Target, a bacterial 3-dehydroquinate dehydratase: MMRLGVLQGSNLNRLGRRDPAKYGTTTLAQITEDIDAAGRRLGFVAGHVQSNHEGVLVDWLHEHGDDLDALVLNPAGFTSTGYPLLDACKDSGLPLAVVHISAFPAIDGRERTDVFAPYATVYLTGAGPHGYRLAAEALLLRQPTP

Starting minibinder, 67 residues in three helices: SEEERRRLIAEKHAELKALFAESDRLLAEEDPSFKSMTPAEKFARRQEFHAKHGLNEKFRAIQESMD

The predicted pose of the binder on its target:
């Protein structure tokens, strides 16, 4: 049973309340349930945190990191500035999957750098809300087999 | 009801967390080097321990009860 931490950055609590043509109607709660349902099917259990405050994500990882096997992170608004969160991810020693709902390199990559990307074992963009589940599956497949 | 289902799910997540914590405690007692292992080593050792002690079926039963 893989123990997964799912960390979600700023403004992701507003999913489903924004322009449906751009972001669809999927809420953070629906994304969370989709991840948990995949875990029941595939053999992982997720702990979830979302915050508009980078330090809350850092503190959550400090508190729970020793009980985890891997991380899924959507850094959102922290993508280009989140060095404190990046340091916490690196210090954890955990495999890191970075997820962007949009196709970040195509949309923002010309203007903004993803500081997490060089440290990501898995890097997924443009799969919409499905990206979290796909990243969790990729991390599961990359775990050592007994 | 929706509230009752959410409460049940929260209870089962807490049950899983407690079982994971107890499993890790017993593993550390059986193998004192566990706490100093890397995350990848810990994952592999946990999988071996869970299989050896029949814990995988317990974890799955708790997860399936959330449907």
């Amino acid at each position: 049973m893989m123990r997964l931490g799912v960390l979600q950055g700023s403004n992701l609590n507003r999913l489903g309340r924004r322009d449906p043509a751009k972001y669809g109607t999927t809420t953070l709660a629906q994304i969370t349930e989709d991840i948990d349902a995949a875990g029941r099917r595939l053999g992982f259990v997720a702990g979830h945190v979302q915050s508009n405050h980078e330090g809350v994500l850092v503190d959550w990882l400090h508190e729970h990191g020793d009980d985890l096997d891997a991380l899924v992170l959507n850094p959102a608004g922290f993508t280009s500035t989140g060095y404190p969160l990046l340091d916490a991810c690196k210090d954890s020693g955990l495999p890191l999957a970075v997820v962007h709902i949009s196709a970040f390199p195509a949309i923002d990559g010309r203007e903004r750098t993803d500081v997490f990307a060089p440290y990501a074992t898995v890097y997924l963009t443009g799969a919409g809300p499905h990206g979290y589940r796909l990243a969790a599956e990729a991390l599961l497949l990359r775990q050592p087999t007994p | 009801s929706e509230e009752e289902r959410r409460r049940l799910i929260a209870e089962k997540h807490a049950e899983l967390k407690a079982l994971f914590a107890e499993s890790d405690r017993l593993l550390a007692e059986e193998d004192p080097s566990f706490k100093s292992m890397t995350p990848a080593e810990k994952f592999a050792r946990r999988q071996e321990f869970h299989a050896k002690h029949g814990l995988n079926e317990k974890f799955r039963a708790i997860q399936e009860s959330m449907d």

The site centres on the target's N-terminal Met1, Met2 and Arg3 and the strand holding Phe44 and Val45. Around them lie a helix bearing Arg40, an acidic stretch with Asp66, Asp67 and Asp69, a loop at Gly93 and Leu94, and the tail from Gln143 to Pro146. All structures and outcomes here are computed predictions, and real binding may differ. Each design makes its swaps in the binder on the running best, initially the starting sequence, and is compared with it.

Q: Binder Ala44 on helix 2 grazes target Pro144, while Arg60 on helix 3 has no steady partner. What does A44N/R60V do?

A: The design ranks lower. Asn44 rests on Pro144 and Val60 brushes target Met1, but binder Gln63 loses its hydrogen bond to the target's Gly39 backbone. Both new residues are poorer helix formers, which may contribute.

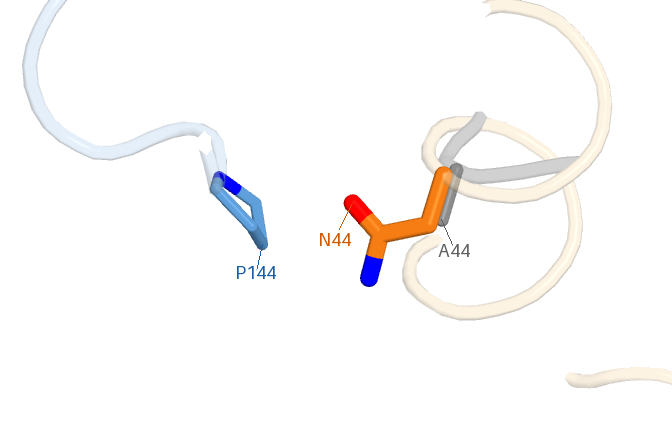
A44N beside target Pro144, with the old side chain gray, the new one orange and target residues blue. Dashes in these pictures mark polar contacts in a single prediction; the text counts only contacts that most of the models share.

Q: Binder His50 on helix 2 skims target Met1 and Arg3. Gln63 on helix 3 lies against target Met1 and Arg40 and hydrogen-bonds to the Gly39 and Phe44 backbone. How does H50Y/Q63M fare?

A: The modelled interface improves, making this the running best. Tyr50 hydrogen-bonds to Arg3, and Met63 gives up the backbone bonds but extends its packing to target Val45. Either the new bond or the nonpolar cover could be responsible.

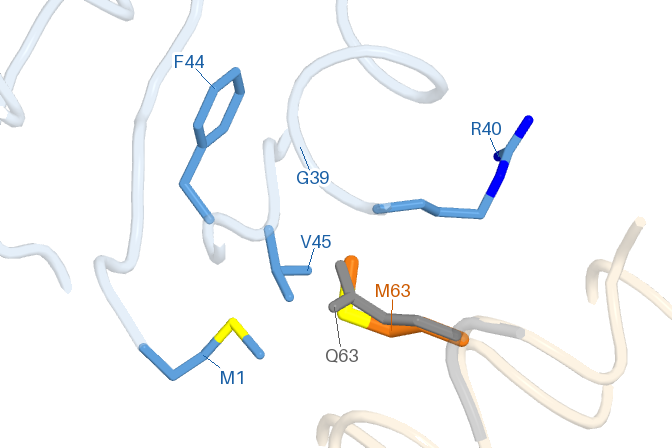
Q63M among target Met1, Gly39, Arg40, Phe44 and Val45.

Q: Binder Tyr50 bonds to target Arg3, and the binder's terminal Asp67 forms a salt bridge with target Arg40. What follows from Y50Q/D67L?

A: The modelled interaction gets weaker. Gln50 and Leu67 hardly reach the target, and binder Phe59 comes off target Met1. Losing the ring, the charge pair or both could explain it.

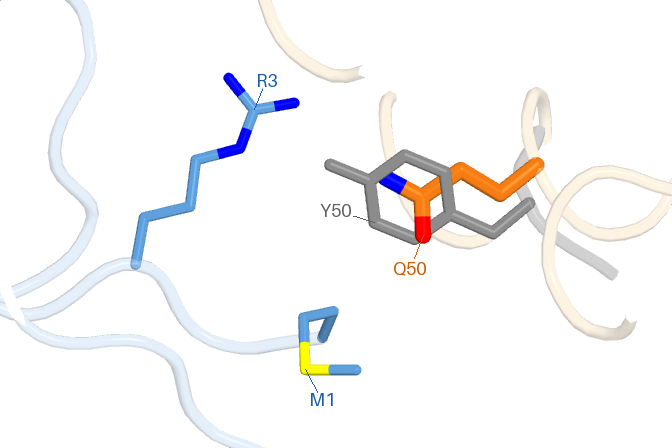
Y50Q near target Met1 and Arg3.

Q: Binder Asp24 on helix 1 pairs with target Arg3, close to the like-charged target Asp67. Phe43 on helix 2 nestles among target Met2, Asp69, Gln143 and Pro144. What about D24E/F43G?

A: This design ranks far lower. Glu24 keeps the salt bridge, but Gly43 only grazes Asp69. Binder Tyr50 loses its bond to Arg3, while binder Ala51 and Asn56 find target Pro146 and Met1. The vacated pocket and glycine's flexibility are plausible causes, though Glu24 may share the blame.

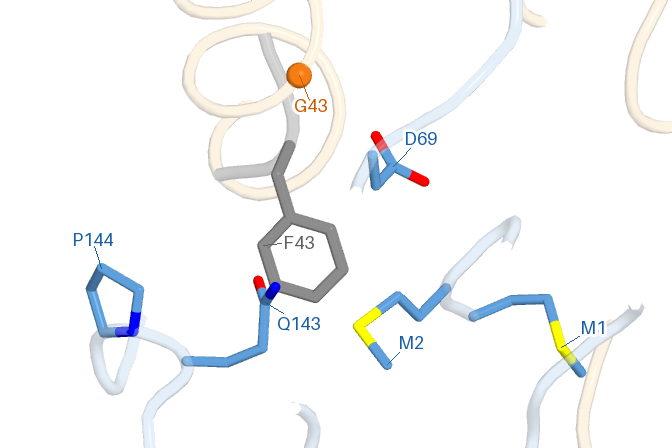
F43G with target Met1, Met2, Asp69, Gln143 and Pro144.

Q: What happens when binder Phe43, in that same pocket, changes alone through F43A?

A: The swap is expected to hurt. Ala43 retains only target Asp69. Since alanine suits a helix well, the likely cost is the missing ring, which bridged the target's N-terminus and tail.

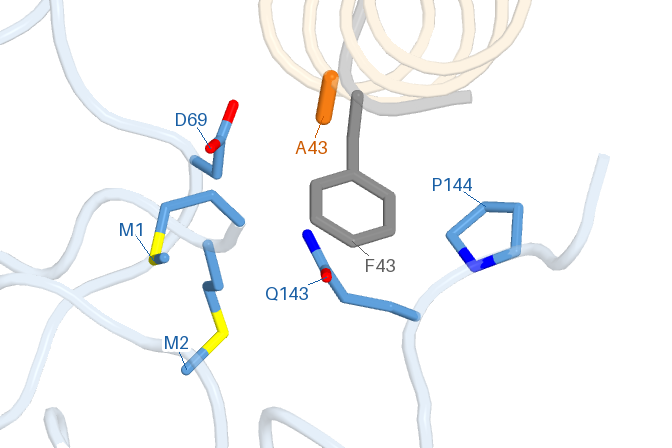
F43A with target Met1, Met2, Asp69, Gln143 and Pro144.

Q: Binder Phe20 on helix 1 covers target Met1, Arg3 and Val45. How does F20W compare?

A: The modelled interface deteriorates sharply. Trp20 stays on Arg3 and Val45 and gains a backbone hydrogen bond to Arg3, but leaves Met1. The spot seems to need phenylalanine's particular shape, beyond simply an aromatic ring.

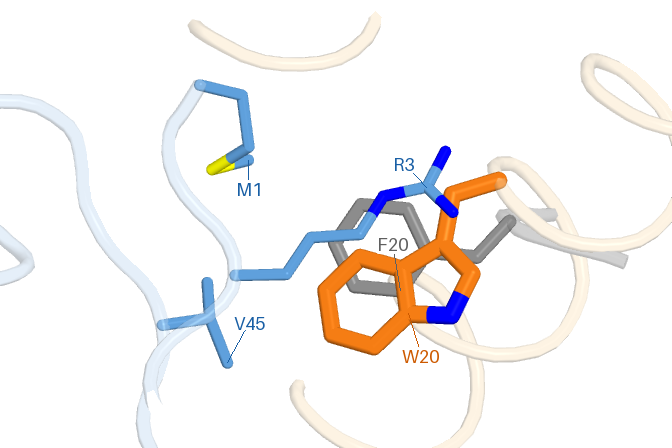
F20W against target Met1, Arg3 and Val45.

Q: Binder Asp24 pairs with target Arg3, and Glu48 on helix 2 just reaches target Pro146. What comes of D24E/E48R?

A: The modelled interaction gets much weaker. Glu24 keeps the salt bridge and leans on Arg3, Arg48 finds no lasting partner, and binder Tyr50 loses its bond to Arg3. The longer acid may disturb the arrangement there, but the contacts do not explain so large a drop.

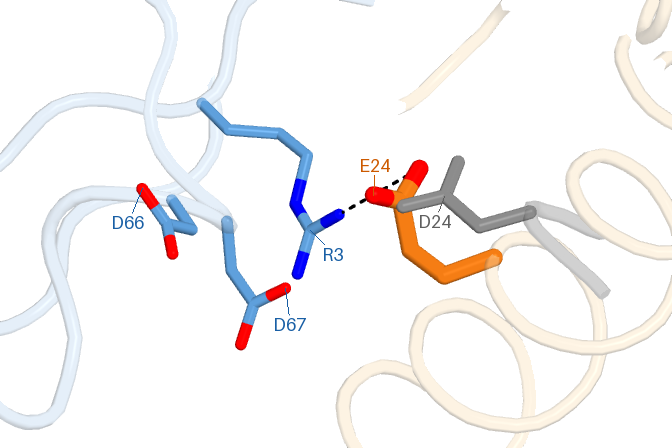
D24E near target Arg3, Asp66 and Asp67.

Q: Binder Arg46 on helix 2 lies along target Arg3, despite their like charges, and forms a salt bridge with target Asp69. Binder Met63 sits on target Met1, Arg40 and Val45. Where does R46P/M63T land?

A: It ranks far lower, with no reliable bound arrangement. Proline probably disrupts helix 2 besides removing the salt bridge, and threonine offers less nonpolar reach. Their effects cannot be separated.

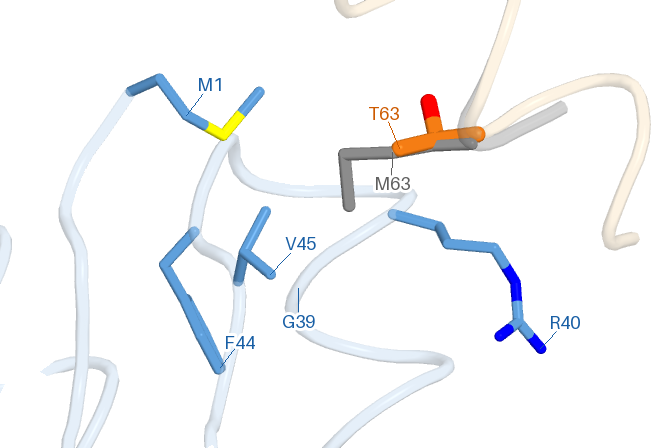
M63T laid onto the earlier design's pose, with target Met1, Gly39, Arg40, Phe44 and Val45.

Q: Binder Phe20 touches target Arg3 as well as Met1 and Val45. What is the effect of F20E?

A: It is expected to hurt badly. Glu20 forms a salt bridge and a backbone hydrogen bond with Arg3 and still meets Val45, but loses Met1. A charge pair apparently cannot replace a well-fitted ring on this largely nonpolar patch.

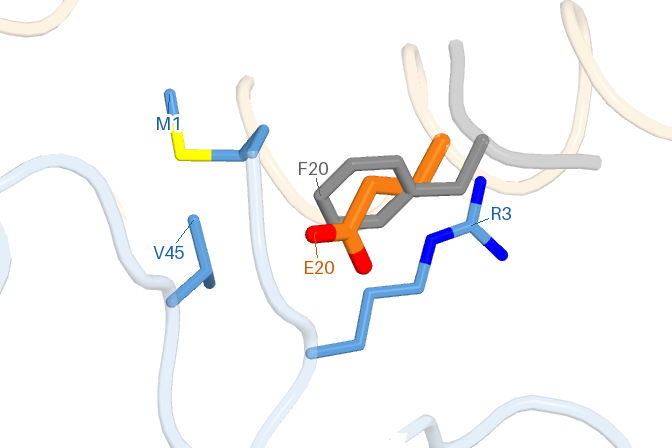
F20E beside target Met1, Arg3 and Val45.

Q: On helix 2, binder Ala40 brushes target Pro144 and Phe43 fills the pocket beside it. What does A40E/F43A do?

A: The modelled interface deteriorates greatly. Glu40 has no steady contact, Ala43 keeps only target Asp69, and binder Met63 slips off target Met1. The loss exceeds that of F43A alone, suggesting that Glu40 adds a cost.

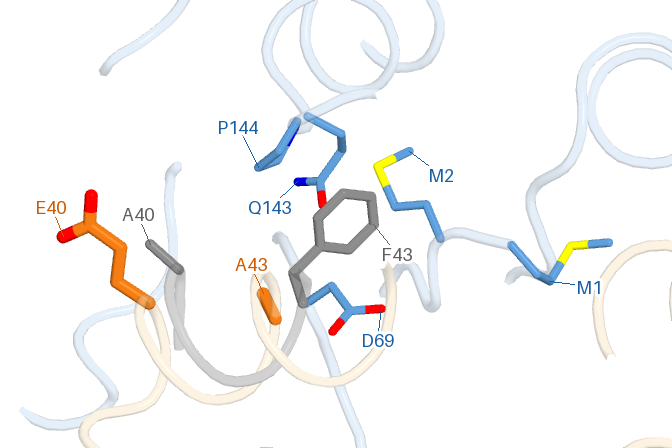
F43A and A40E with target Met1, Met2, Asp69, Gln143 and Pro144.

Q: Binder Phe20 covers target Met1, Arg3 and Val45, and Phe43 sits between target Met2 and the tail. How does F20E/F43A turn out?

A: The design ranks far lower. Glu20 touches Met1 and Arg3, and Ala43 only target Asp69. Binder Pro39 slides from target Gly93 toward Gly65, Asp66 and Ser92, and binder Met63 leaves target Arg40. Without either ring, the binder seems to shift on the site.

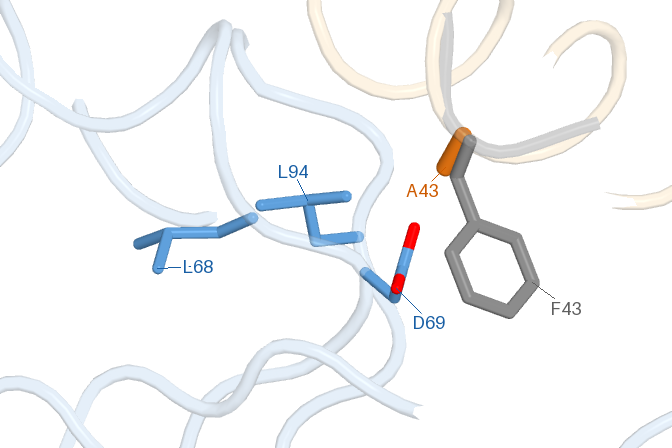
F43A with the old binder laid onto the new pose, near target Leu68, Asp69 and Leu94.

Q: Binder Asp24 pairs with target Arg3, and Pro39 on helix 2 rests on target Gly93 and Leu94. What about D24L/P39K?

A: The modelled interaction becomes much weaker. Lys39 keeps Leu94 and gains a salt bridge to target Asp66, but Leu24 makes only glancing contacts, and binder Arg46 and Tyr50 both let go of Arg3. The new charge pair probably cannot offset the loosening around Arg3 or the loss of proline's fit.

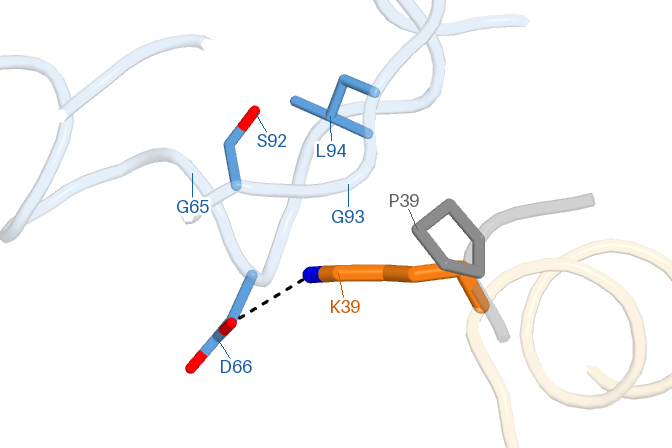
P39K with target Gly65, Asp66, Ser92, Gly93 and Leu94.

Q: Binder His13 on helix 1 has no steady contact with the target. What does H13Y bring?

A: The swap is expected to help, and this design becomes the running best. Tyr13 lies against target Asp36 and Val45 and hydrogen-bonds to Arg40. Its longer side chain likely spans a gap that histidine could not, with a ring for the valine and a hydroxyl for the arginine.

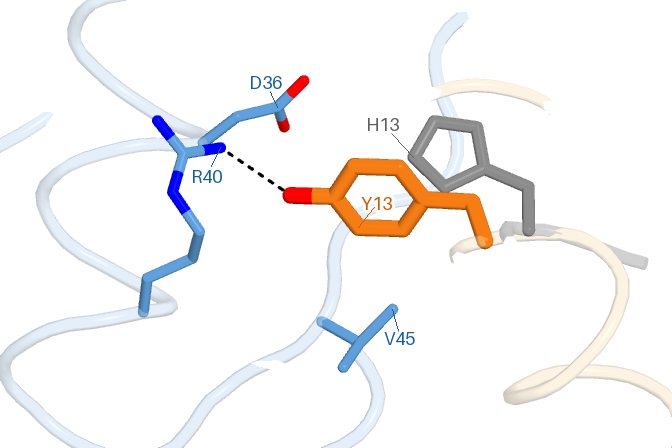
H13Y with target Asp36, Arg40 and Val45.

Q: Binder Tyr50 hydrogen-bonds to target Arg3, and Arg60 still lacks a steady partner. How does Y50F/R60W fare?

A: It ranks higher and takes over as the running best. Phe50 settles on target Met1, and Trp60 spreads over target Arg41, Leu42 and Gly43. Binder Phe59 gains target Gly43 and Val45, while binder Met63 leaves Met1. Broader aromatic packing probably outweighs the lost hydrogen bond, though neither swap can be credited alone.

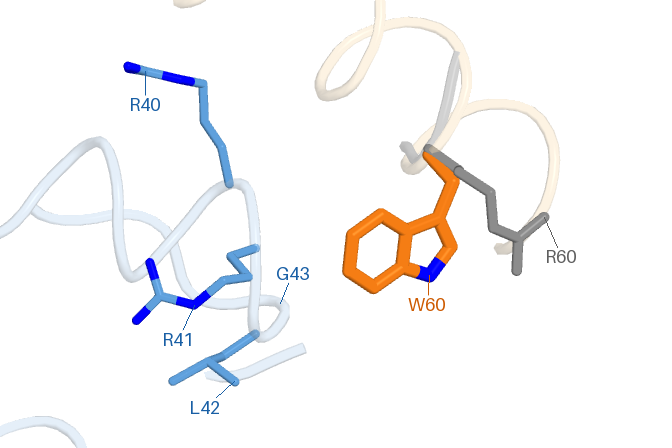
R60W with target Arg40, Arg41, Leu42 and Gly43.

Q: Binder Asp24 still pairs with target Arg3, near target Asp67. What does D24E do by itself?

A: The modelled interface deteriorates. Glu24 keeps the salt bridge and escapes the nearby like charge, and several binder neighbours gain contacts. However, binder Phe20 leaves target Val45 and binder Arg46 stops packing on Arg3. The acid's length therefore seems to matter as well as its charge.

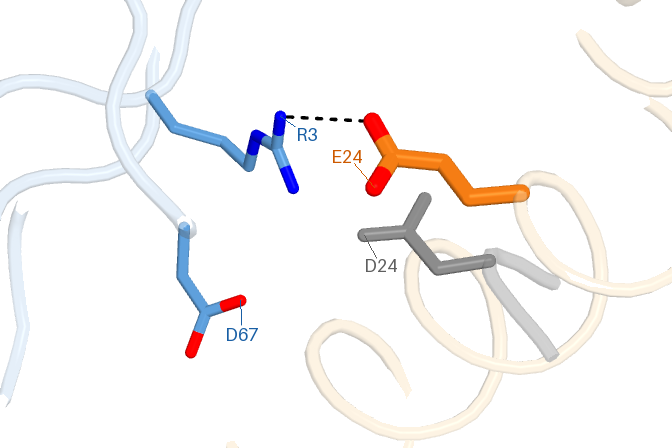
D24E with target Arg3 and Asp67.

Q: Binder Phe20 now sits on target Arg3 and Val45, while Arg46 lies along Arg3 and pairs with target Asp69. What follows from F20R/R46W?

A: These swaps are expected to hurt severely, and the binder has no dependable placement. Arg20 would put positive charge beside Arg3 in place of a fitted ring, and Trp46 cannot form the salt bridge. Either might be enough.

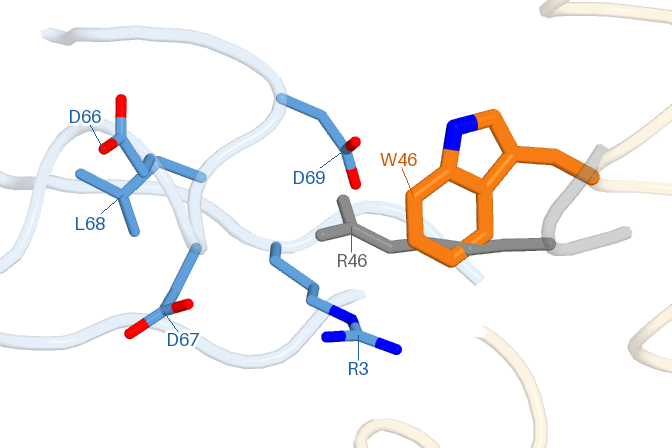
R46W laid onto the earlier design's pose, with target Arg3, Asp66, Asp67, Leu68 and Asp69.

Q: Binder Phe43 contacts target Met2, Asp69, Gln143 and Pro144, and Phe50 covers target Met1. How does F43M/F50L compare?

A: The design ranks much lower. Met43 keeps only Asp69 and Gln143, and Leu50 scarcely meets Met1. Binder Gln47 loses its bond to the Met1 backbone, and binder Phe59 withdraws from target Gly43 and Val45. Nonpolar character alone seems insufficient where flat rings sat.

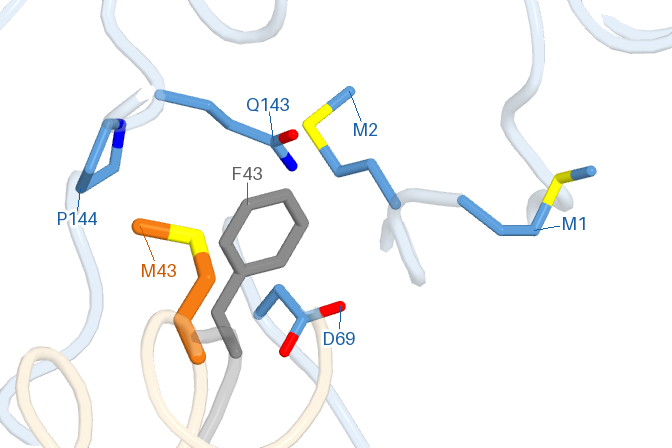
F43M with target Met1, Met2, Asp69, Gln143 and Pro144.

Q: Binder Phe20 rests on target Arg3 and Val45, and Met63 on target Arg40 and Val45. What comes of F20E/M63I?

A: The modelled interface deteriorates drastically, leaving no trustworthy pose. F20E was already very costly alone, so this says little about isoleucine at 63.

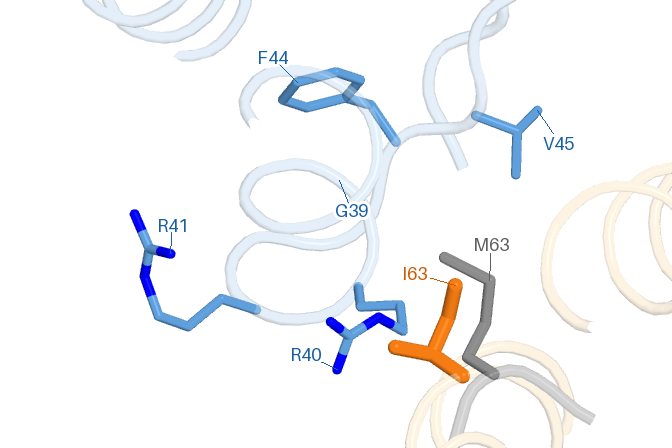
M63I with target Gly39, Arg40, Arg41, Phe44 and Val45.

Q: Binder Tyr13 bonds to target Arg40 and touches Val45. Gln47 on helix 2 bonds to the target's Met1 backbone and rests on Pro146. What does Y13K/Q47L do?

A: It ranks far lower, and where the binder sits becomes uncertain. Lysine would bring a like charge toward Arg40, and leucine's side chain cannot hydrogen-bond, so both swaps may contribute.

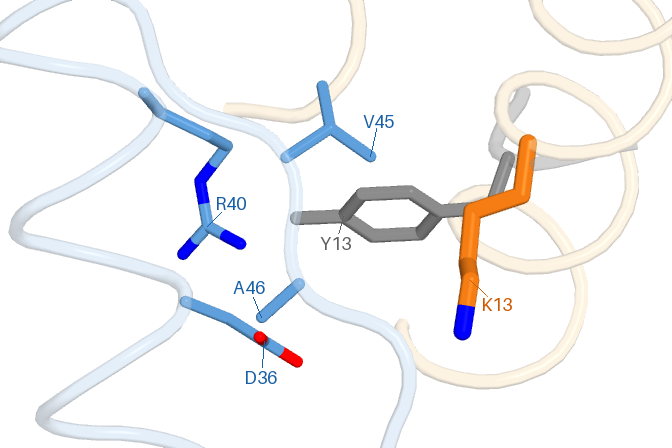
Y13K laid onto the earlier design's pose, with target Asp36, Arg40, Val45 and Ala46.

The overall best design carries H13Y/H50F/R60W/Q63M relative to the start. It ranks far higher than the starting binder, and its predicted interface is confident.

Final sequence: SEEERRRLIAEKYAELKALFAESDRLLAEEDPSFKSMTPAEKFARRQEFFAKHGLNEKFWAIMESMD

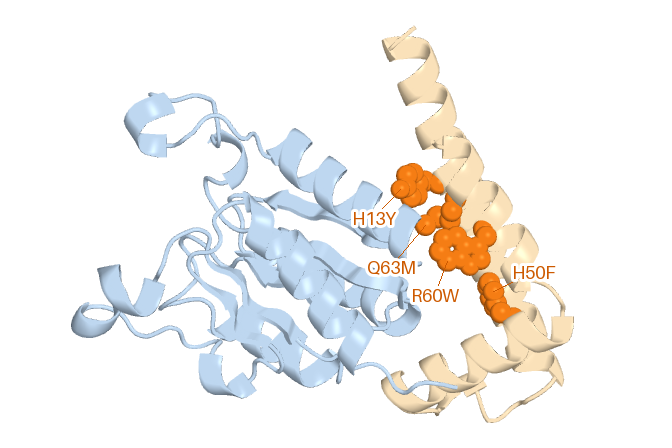
The final complex, with the target pale blue, the binder pale orange and side chains that differ from the start as orange spheres.

The predictions favor a binder that covers this site with well-fitted aromatic rings. Single swaps give the clearest support for binder Phe20 on target Arg3 and Val45, binder Phe43 between target Met2 and the tail, and binder Tyr13 reaching target Arg40 and Val45. Paired swaps support binder Phe50 on target Met1, Trp60 over target Arg41 to Gly43, and a flexible, nonpolar Met63 on target Arg40 and Val45.

Among polar contacts, the predictions favor the short acid Asp24 facing target Arg3. The best design also retains binder Arg46 against target Asp69, Gln47 against the target's Met1 backbone and the binder's Asp67 against target Arg40, along with Pro39 on the target's Gly93 loop, although none of these was changed alone.

The predictions argue against a charge or a larger ring at binder position 20, a small side chain at 43, and a longer acid at 24. Glycine or proline within helix 2 also looks risky, as does giving up close packing to gain a salt bridge.